Student: The target is a DUF3846 domain-containing protein from Pseudomonadota: MADRVSVSITIGGNLPADQVPKLIELANASGLTLEWEGEALSDDDIKSGEHLRMRAHDVTIGDVDEIEEFCCINDLPFVCWTDGSAGSFNPETIIWVGEGPRHSFNATDDGKTLISEEEARELGSYEAILKHFALGSFEPPVLTIIPTNS
The starting minibinder is: MEGLSREEKIRRGREELRRKARMGVVPGLSPEDAAFLIDFVDRYERDPSSVSEEDRERAIRLARRMLRSPRVMRNPFLRFLAKYLLSQLEQ

Structure prediction before any mutation:
Amino acid sequence: MADRVSVSITIGGNLPADQVPKLIELANASGLTLEWEGEALSDDDIKSGEHLRMRAHDVTIGDVDEIEEFCCINDLPFVCWTDGSAGSFNPETIIWVGEGPRHSFNATDDGKTLISEEEARELGSYEAILKHFALGSFEPPVLTIIPTNS
Amino acid sequence: MEGLSREEKIRRGREELRRKARMGVVPGLSPEDAAFLIDFVDRYERDPSSVSEEDRERAIRLARRMLRSPRVMRNPFLRFLAKYLLSQLEQ
């Protein structure tokens, strides 16, 4: 059995209308829903002008990778929280602001950014630490569905 | 992972890192950092004296970044590779 984790992902930005079916396909294949233990997504659930937040208790790591790649291909900023393992490692958020590299943060169960002593030493200054926390609190914009002409 | 030799675990770890790098999804690592680490592992395995202190320090930082990620920790081959590198380089 593949490793399964709780996941919460927020996606924003400008999504071409012709890509909405693919997003729904990926979300439903991974079990992501708008509410914990909710119903599978349909077209009515992807609304322009609202934050898109999806979650599931039982997602494989490979499915998370596919959704994040979809976001990068379509220039959709995101924040993806993946649960940790108590006593072993903390939850993680992966943040992509729409450009450049993805950023990884240790996080609490409620998504607040944590920093280790080692990370603080690597950052090297209070200013760098504050910038780290500022990035860790990134919130994607609302999702906007962009009409496709034909 | 059970039943695999240490050498096979290292080989599988390098293969997994290359695969993730091609996908652009190595947790905590940019594409440039992943490419560096792949090349570093190859050089170090052939000749540990061939790597500079600067490259050694960078590899340590990258392995530590990997081990902070649940995605790495839930991937036995990436986890093993990252831990292996730290055990070799932090001596």
């Amino acid at each position: 059995m593949a490793d399964r984790v709780s996941v919460s992902i927020t996606i924003g930005g400008n999504l071409p209308a012709d890509q909405v079916p693919k997003l729904i396909e990926l979300a439903n294949a991974s079990g992501l829903t708008l509410e914990w233990e909710g119903e599978a997504l349909s077209d009515d659930d992807i609304k322009s002008g609202e934050h898109l937040r999806m979650r599931a208790h039982d997602v494989t790591i490979g499915d998370v990778d596919e959704i994040e790649e979809f976001c990068c291909i379509n220039d959709l900023p995101f924040v993806c929280w993946t649960d940790g393992s108590a006593g072993s490692f903390n939850p993680e958020t992966i943040i992509w602001v729409g450009e450049g590299p993805r950023h990884s943060f240790n996080a609490t169960d409620d998504g607040k950014t944590l920093i280790s002593e080692e990370e603080a030493r690597e950052l090297g200054s209070y200013e760098a630490i504050l910038k780290h926390f500022a990035l860790g609190s990134f919130e994607p914009p609302v999702l906007t569905i962009i009409p496709t002409n034909s | 992972m059970e039943g695999l030799s240490r050498e096979e675990k290292i080989r599988r770890g390098r293969e997994e890192l290359r695969r993730k790098a091609r996908m652009g999804v190595v947790p905590g690592l940019s594409p440039e950092d992943a490419a560096f680490l792949i090349d570093f592992v190859d050089r170090y395995e052939r000749d540990p004296s061939s790597v500079s202190e600067e490259d050694r320090e960078r590899a340590i930082r990258l392995a530590r970044r990997m081990l902070r990620s649940p995605r790495v920790m839930r991937n036995p081959f990436l986890r093993f590779l990252a831990k292996y590198l730290l055990s070799q380089l932090e001596q």

Tutor: The structures and binding outcomes here are all predictions, with no laboratory measurements behind them.

Student: The first candidate swaps the binder's arginine 74 to phenylalanine. In helix 4, the arginine lies against target Asp3, Val5, Ile61 and Phe89 and hydrogen-bonds to the backbone of Asp83 and Gly84. What happens?

Tutor: The model finds it far more likely to bind, and it becomes the baseline. Phe74 gives up the hydrogen bonds but stays against target Asp3, Ile61 and Phe89, a largely nonpolar patch that probably suits a ring better than a charge. Elsewhere, binder Gly24 gains a backbone hydrogen bond with target Arg102, and binder Arg61 a salt bridge with target Glu118, although binder Asp33 now sits near the like-charged target Glu122.

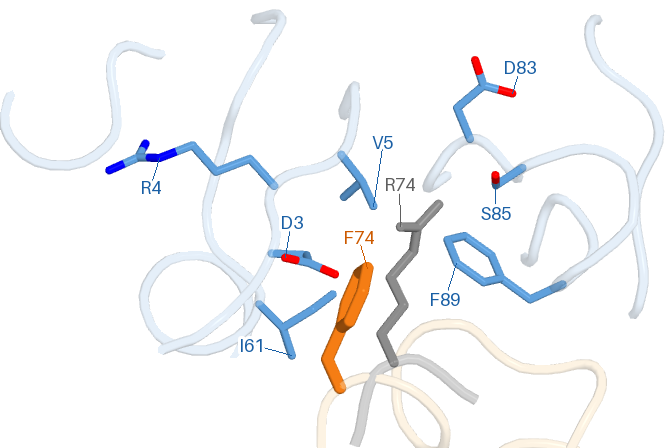
Arginine 74 to phenylalanine, with the old side chain gray, the new one orange, and target residues including Asp3, Ile61 and Phe89 blue. The close-ups each come from a single predicted structure, whose polar contacts are dashed; the text counts only contacts that most of the models share.

Student: With Phe74 kept, what about isoleucine 38 to valine, in binder helix 2? The isoleucine has no lasting target contact.

Tutor: Predicted binding is about as likely as before, so the baseline stays. Valine makes no lasting contact either, and the helix seems to tolerate the smaller side chain.

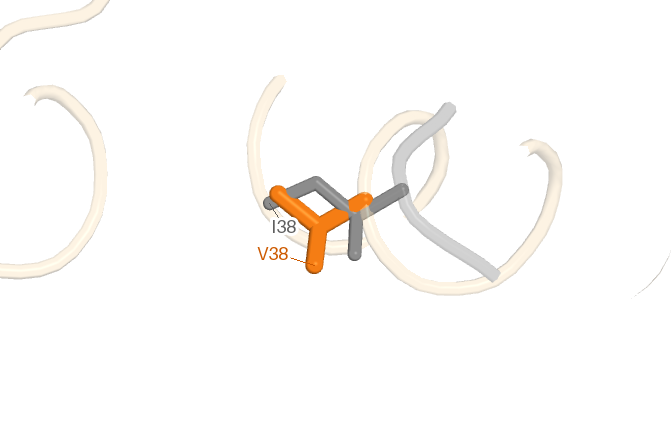
Isoleucine 38 to valine, with no target residue near enough to show.

Student: Binder Arg65, in helix 3, forms salt bridges with target Glu118, Glu119 and Glu122. How does arginine 65 to leucine fare?

Tutor: It is less likely to bind, by the model, so arginine stays. Leucine rests against target Glu118 and Glu119 but cannot pair with their charges. Binder Arg58 picks up a bridge to target Glu122, while binder Arg61 loses its bridge to target Glu118. This acidic patch apparently prefers a positive partner.

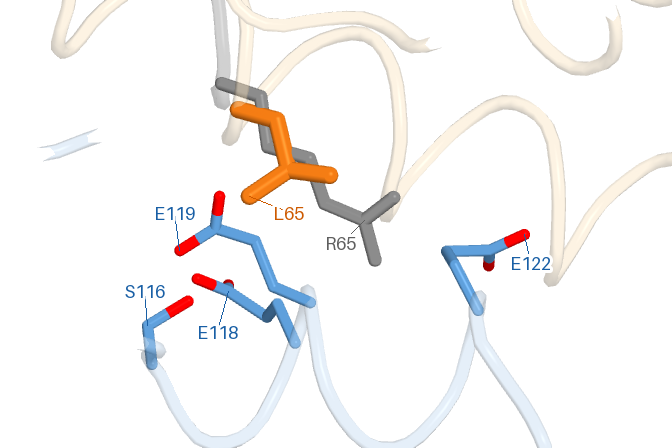
Arginine 65 to leucine, beside target Glu118, Glu119 and Glu122.

Student: And proline 27 to methionine? This binder loop residue only grazes target Glu92 and Ser104.

Tutor: The model rates that candidate far less likely to bind, and it is dropped. Methionine grazes the same residues, and a salt bridge between binder Arg68 and target Glu119 disappears. The contacts hardly explain so large a fall; perhaps proline's rigidity holds the loop in shape.

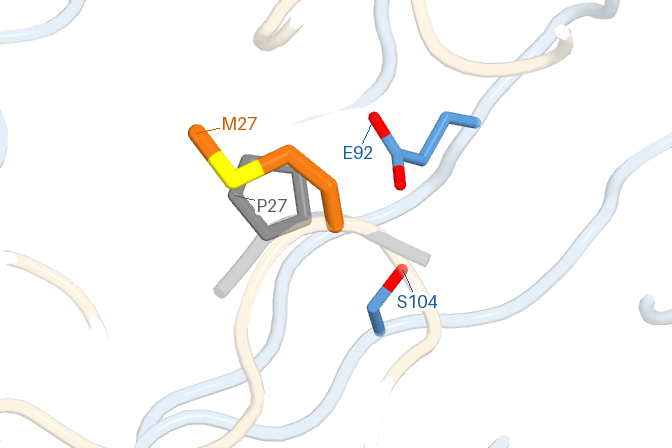
Proline 27 to methionine, near target Glu92 and Ser104.

Student: In binder helix 3, Arg61 leans on target Glu118 and pairs with the charges of Glu118 and Glu122. What does arginine 61 to serine do?

Tutor: It makes binding less likely in the model, so the baseline holds. Serine hydrogen-bonds to target Glu122, but the salt bridges go, as does the one from binder Arg68 to target Glu119. A short, neutral side chain probably cannot replace arginine's reach and charge.

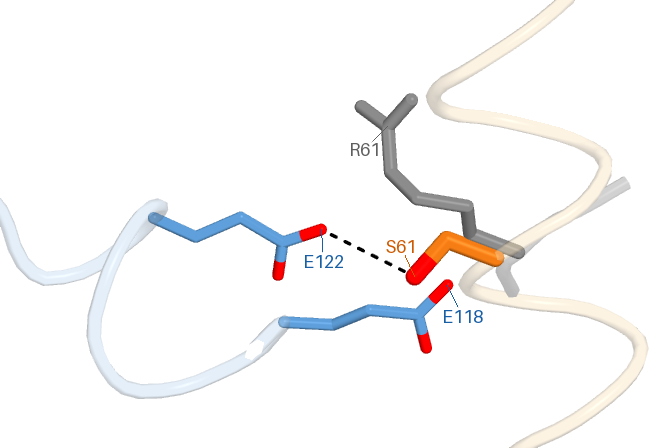
Arginine 61 to serine, with target Glu118 and Glu122.

Student: What about alanine 34 to glycine, in binder helix 2, where alanine has no regular contact with the target?

Tutor: This candidate is more likely to bind, by the model, and becomes the baseline. Glycine has no regular contact either, so the interface doesn't explain the gain. Added flexibility might let the helix settle differently, but that is a guess.

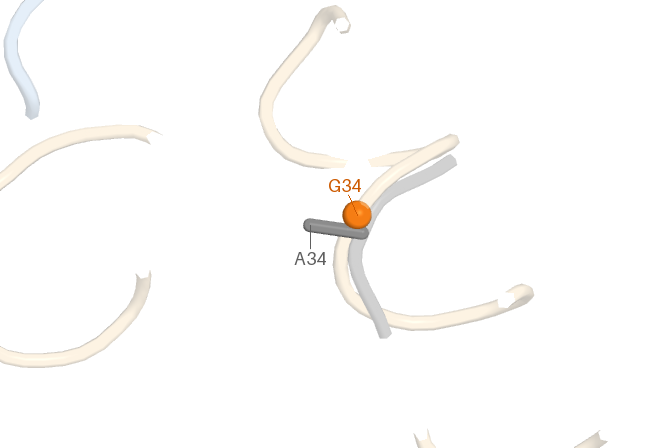
Alanine 34 to glycine, with no target residue close enough to draw.

Student: The baseline now carries Phe74 and Gly34. The binder's loop residue Gly24 bonds backbone to backbone with target Arg102. What comes of glycine 24 to proline?

Tutor: Binding becomes far less likely, by the model, and glycine stays. No reliable bound arrangement emerges. Proline lacks a backbone amide hydrogen and restricts how the chain turns, either of which could upset the pairing with target Arg102.

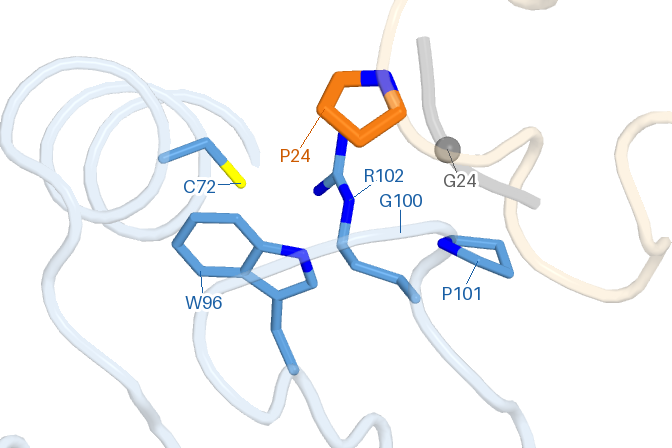
Glycine 24 to proline, with target Trp96, Pro101 and Arg102 among the residues shown.

Student: How about phenylalanine 77 to glutamate? In binder helix 5, the ring makes no consistent target contact.

Tutor: The modelled chance of binding is essentially unchanged, and the swap isn't kept. Glutamate doesn't engage the target either, which may be why such different chemistry matters so little.

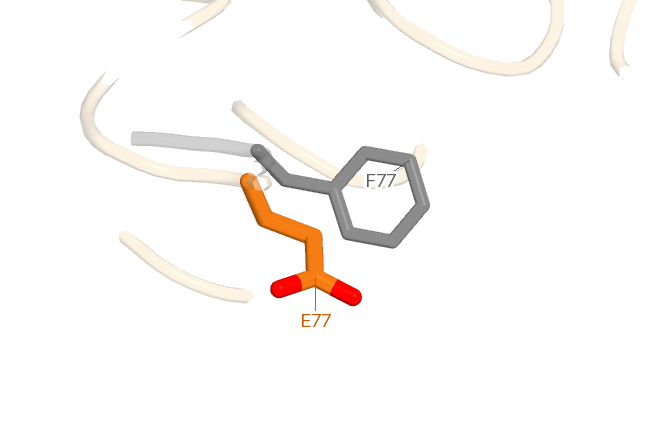
Phenylalanine 77 to glutamate, with no target residue in drawing range.

Student: Binder Leu67, in helix 3, just brushes target Ser88 and Phe89. What happens with leucine 67 to tyrosine?

Tutor: The candidate is far less likely to bind, by the model, and is set aside. It can't be placed on the target with confidence. Leucine's faint contacts don't account for that; possibly the bulkier, more polar tyrosine disturbs the binder's own packing.

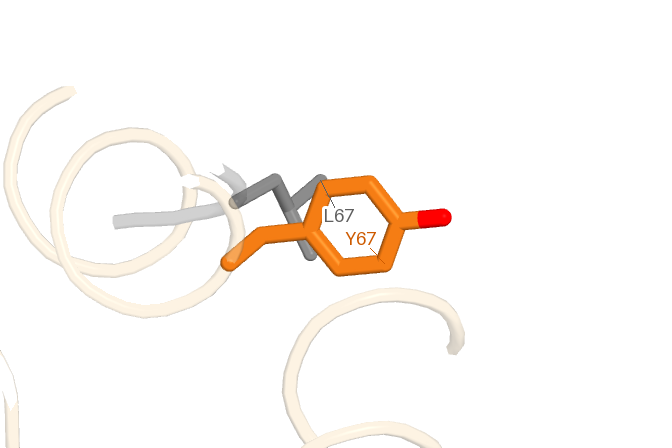
Leucine 67 to tyrosine, with no target residue close enough to appear.

Student: And isoleucine 10 to valine, in binder helix 1? The isoleucine has no stable contact with the target.

Tutor: The model sees it as about equally likely to bind, so the baseline stands. Valine also lacks a target partner, and trimming a carbon presumably leaves the fold intact.

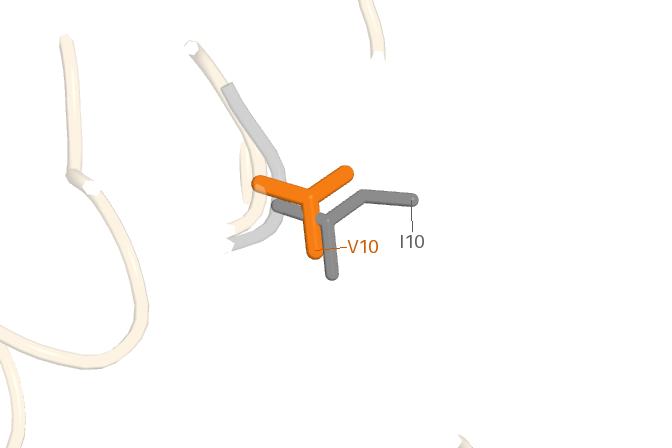
Isoleucine 10 to valine, with no target residue nearby to show.

Student: Binder Arg68, in helix 3, hydrogen-bonds through its backbone to the backbone of target Asn90. What about arginine 68 to asparagine?

Tutor: The predicted likelihood of binding hardly moves, and arginine remains. Asparagine still bonds to the backbone of target Asn90 and lies against Phe89 and Asn90. Binder Pro70 and Arg71 gain contacts with target Thr82, while Arg71 loses its bridge to target Glu92. These changes may cancel, and a backbone bond need not depend on the side chain.

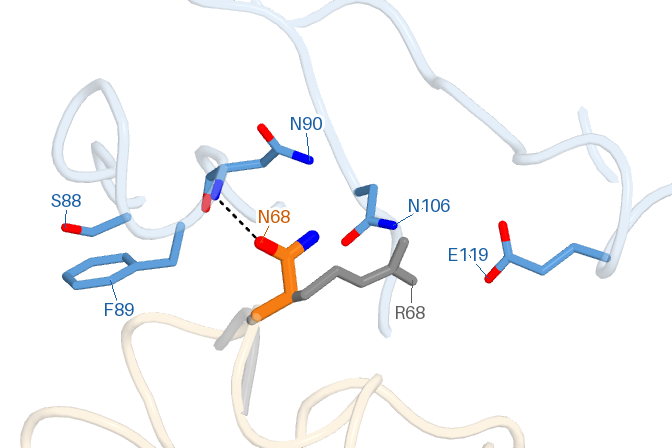
Arginine 68 to asparagine, near target Phe89, Asn90 and Glu119.

Student: In helix 4, binder Arg71 lies across target Ile61 and Ile94 and forms salt bridges with Asp65, Glu68 and Glu92. How does arginine 71 to glutamine turn out?

Tutor: It is far less likely to bind, by the model, and isn't carried forward. There is no dependable bound structure to read. Glutamine can hydrogen-bond, but it is shorter and neutral, so it probably leaves those acidic residues poorly matched.

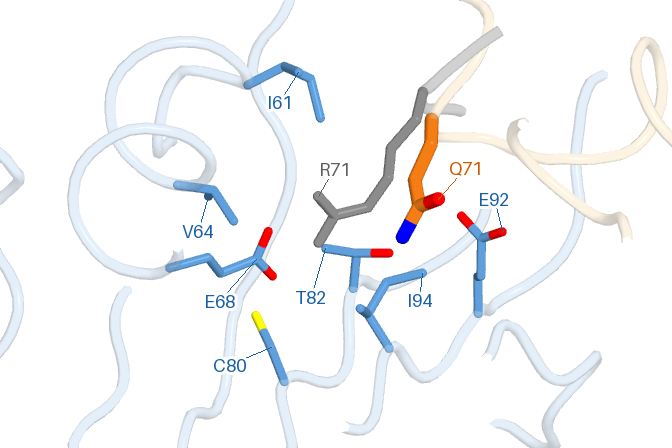
Arginine 71 to glutamine, laid onto the baseline's pose near target Ile61, Glu68, Glu92 and Ile94.

Student: What about arginine 71 to alanine, replacing that same binder residue among the target's isoleucines and acids?

Tutor: Here too the model makes binding far less likely, and the baseline is kept. The binder's placement is uncertain. A methyl group would supply neither the charge nor the long stem that covers the isoleucines.

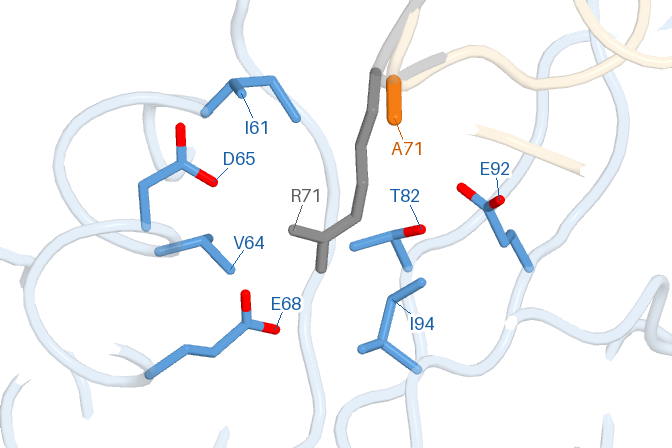
Arginine 71 to alanine, overlaid on the baseline's pose with target Ile61, Asp65, Glu68 and Glu92.

Student: Back in the binder loop that pairs with the backbone of target Arg102, what does glycine 24 to tyrosine do?

Tutor: It leaves the design far less likely to bind, by the model, so glycine remains. Tyrosine keeps the backbone bond and adds contact with target Gly100, Pro101 and Arg102, so the contacts don't explain the loss. Taken with proline, it suggests that the loop needs glycine's small size or backbone freedom.

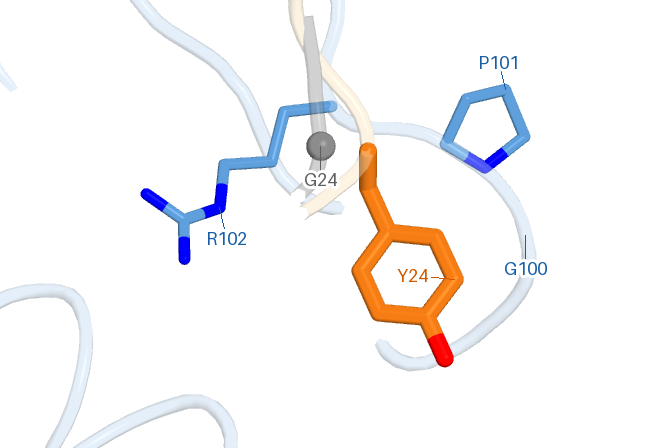
Glycine 24 to tyrosine, beside target Gly100, Pro101 and Arg102.

Student: In this baseline, binder Arg65 bridges to target Glu118 and Glu122. What follows from arginine 65 to proline?

Tutor: By the model, binding is far less likely, and the swap is discarded. Proline makes no lasting target contact. Binder Met23 and Gly24 also lose their backbone hydrogen bonds to target Arg102, as does binder Gly28 to target Glu92. Like leucine, proline removes the charge, and it probably distorts helix 3 as well.

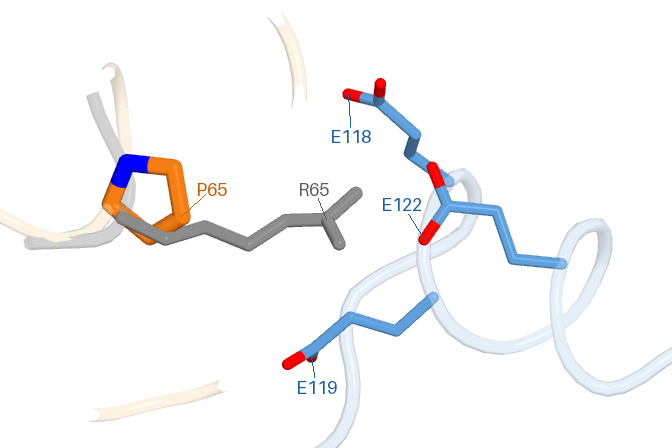
Arginine 65 to proline, with target Glu118, Glu119 and Glu122.

Student: And arginine 71 to tyrosine, where the binder's arginine meets target Ile61, Ile94 and the surrounding acids?

Tutor: The model judges it far less likely to bind, so Arg71 stays. It finds no convincing way to dock the candidate. Tyrosine offers bulk and a hydroxyl, but all three replacements lack a positive charge on a long, flexible arm, which seems to be what this site needs.

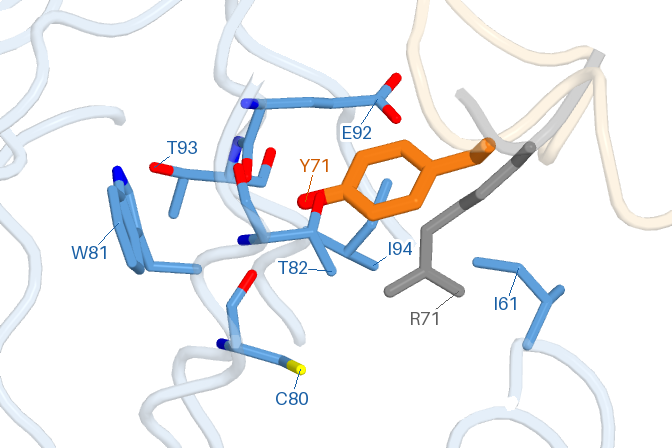
Arginine 71 to tyrosine, superimposed on the baseline's pose near target Ile61, Thr82, Glu92 and Ile94.

Student: Binder Pro70, in helix 4, sits against target Phe89 and Glu92. How does proline 70 to phenylalanine fare?

Tutor: That candidate comes out far less likely to bind in the model and is dropped. The new ring contacts target Asp3, Val5, Ile61 and Phe89, while binder Phe74 loses touch with target Ile61. The rings appear to compete for one patch, and proline may also help start the helix.

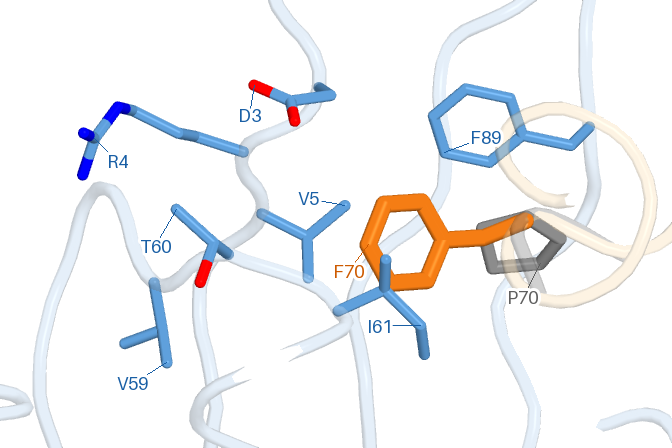
Proline 70 to phenylalanine, with target Asp3, Val5, Ile61 and Phe89.

Student: Binder Phe74 now rests on target Ala2, Asp3, Val5, Ile61 and Phe89. What about phenylalanine 74 to arginine?

Tutor: The reversal is far less likely to bind, by the model, so phenylalanine stays. Arginine bridges to target Asp3, touches Val5 and Ile61, and bonds to the backbone of Gly84. Binder Arg68 gains a bridge to target Glu118, but binder Arg61 and Arg65 lose theirs, and Arg61 also loses target Glu122. The ring probably both suits its patch and helps position helix 3.

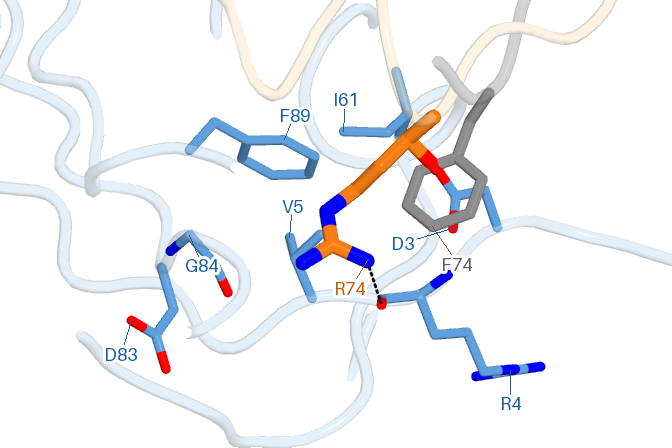
Phenylalanine 74 to arginine, near target Asp3, Val5, Ile61, Gly84 and Phe89.

Student: Which design is best overall?

Tutor: The one combining arginine 74 to phenylalanine with alanine 34 to glycine. By the model it is far more likely to bind than the start, and its interface is confidently predicted. Its sequence is: MEGLSREEKIRRGREELRRKARMGVVPGLSPEDGAFLIDFVDRYERDPSSVSEEDRERAIRLARRMLRSPRVMFNPFLRFLAKYLLSQLEQ

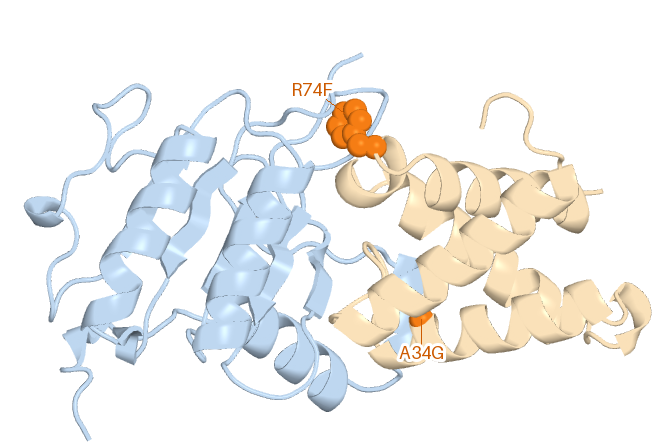
The final complex, with the target pale blue, the binder pale orange, and changed binder residues 34 and 74 as orange spheres.

Student: So what does this target want from a binder?

Tutor: The predictions favor phenylalanine over arginine at binder position 74, against target Val5, Ile61 and Phe89. They favor long, positive side chains at the acidic sites: binder Arg71 for target Asp65, Glu68 and Glu92, and binder Arg61 and Arg65 for target Glu118 and Glu122.

Within the binder, they favor Gly24 for the backbone pairing, along with Pro27, Leu67 and Pro70, which may preserve its shape, and Gly34 for unclear reasons. Positions 10, 38, 68 and 77 tolerate the swaps tried without benefit. The predictions argue against removing the charges at 61, 65 or 71, putting proline at 24 or 65, and adding large rings at 24, 67 or 70, even when a ring brings new contacts.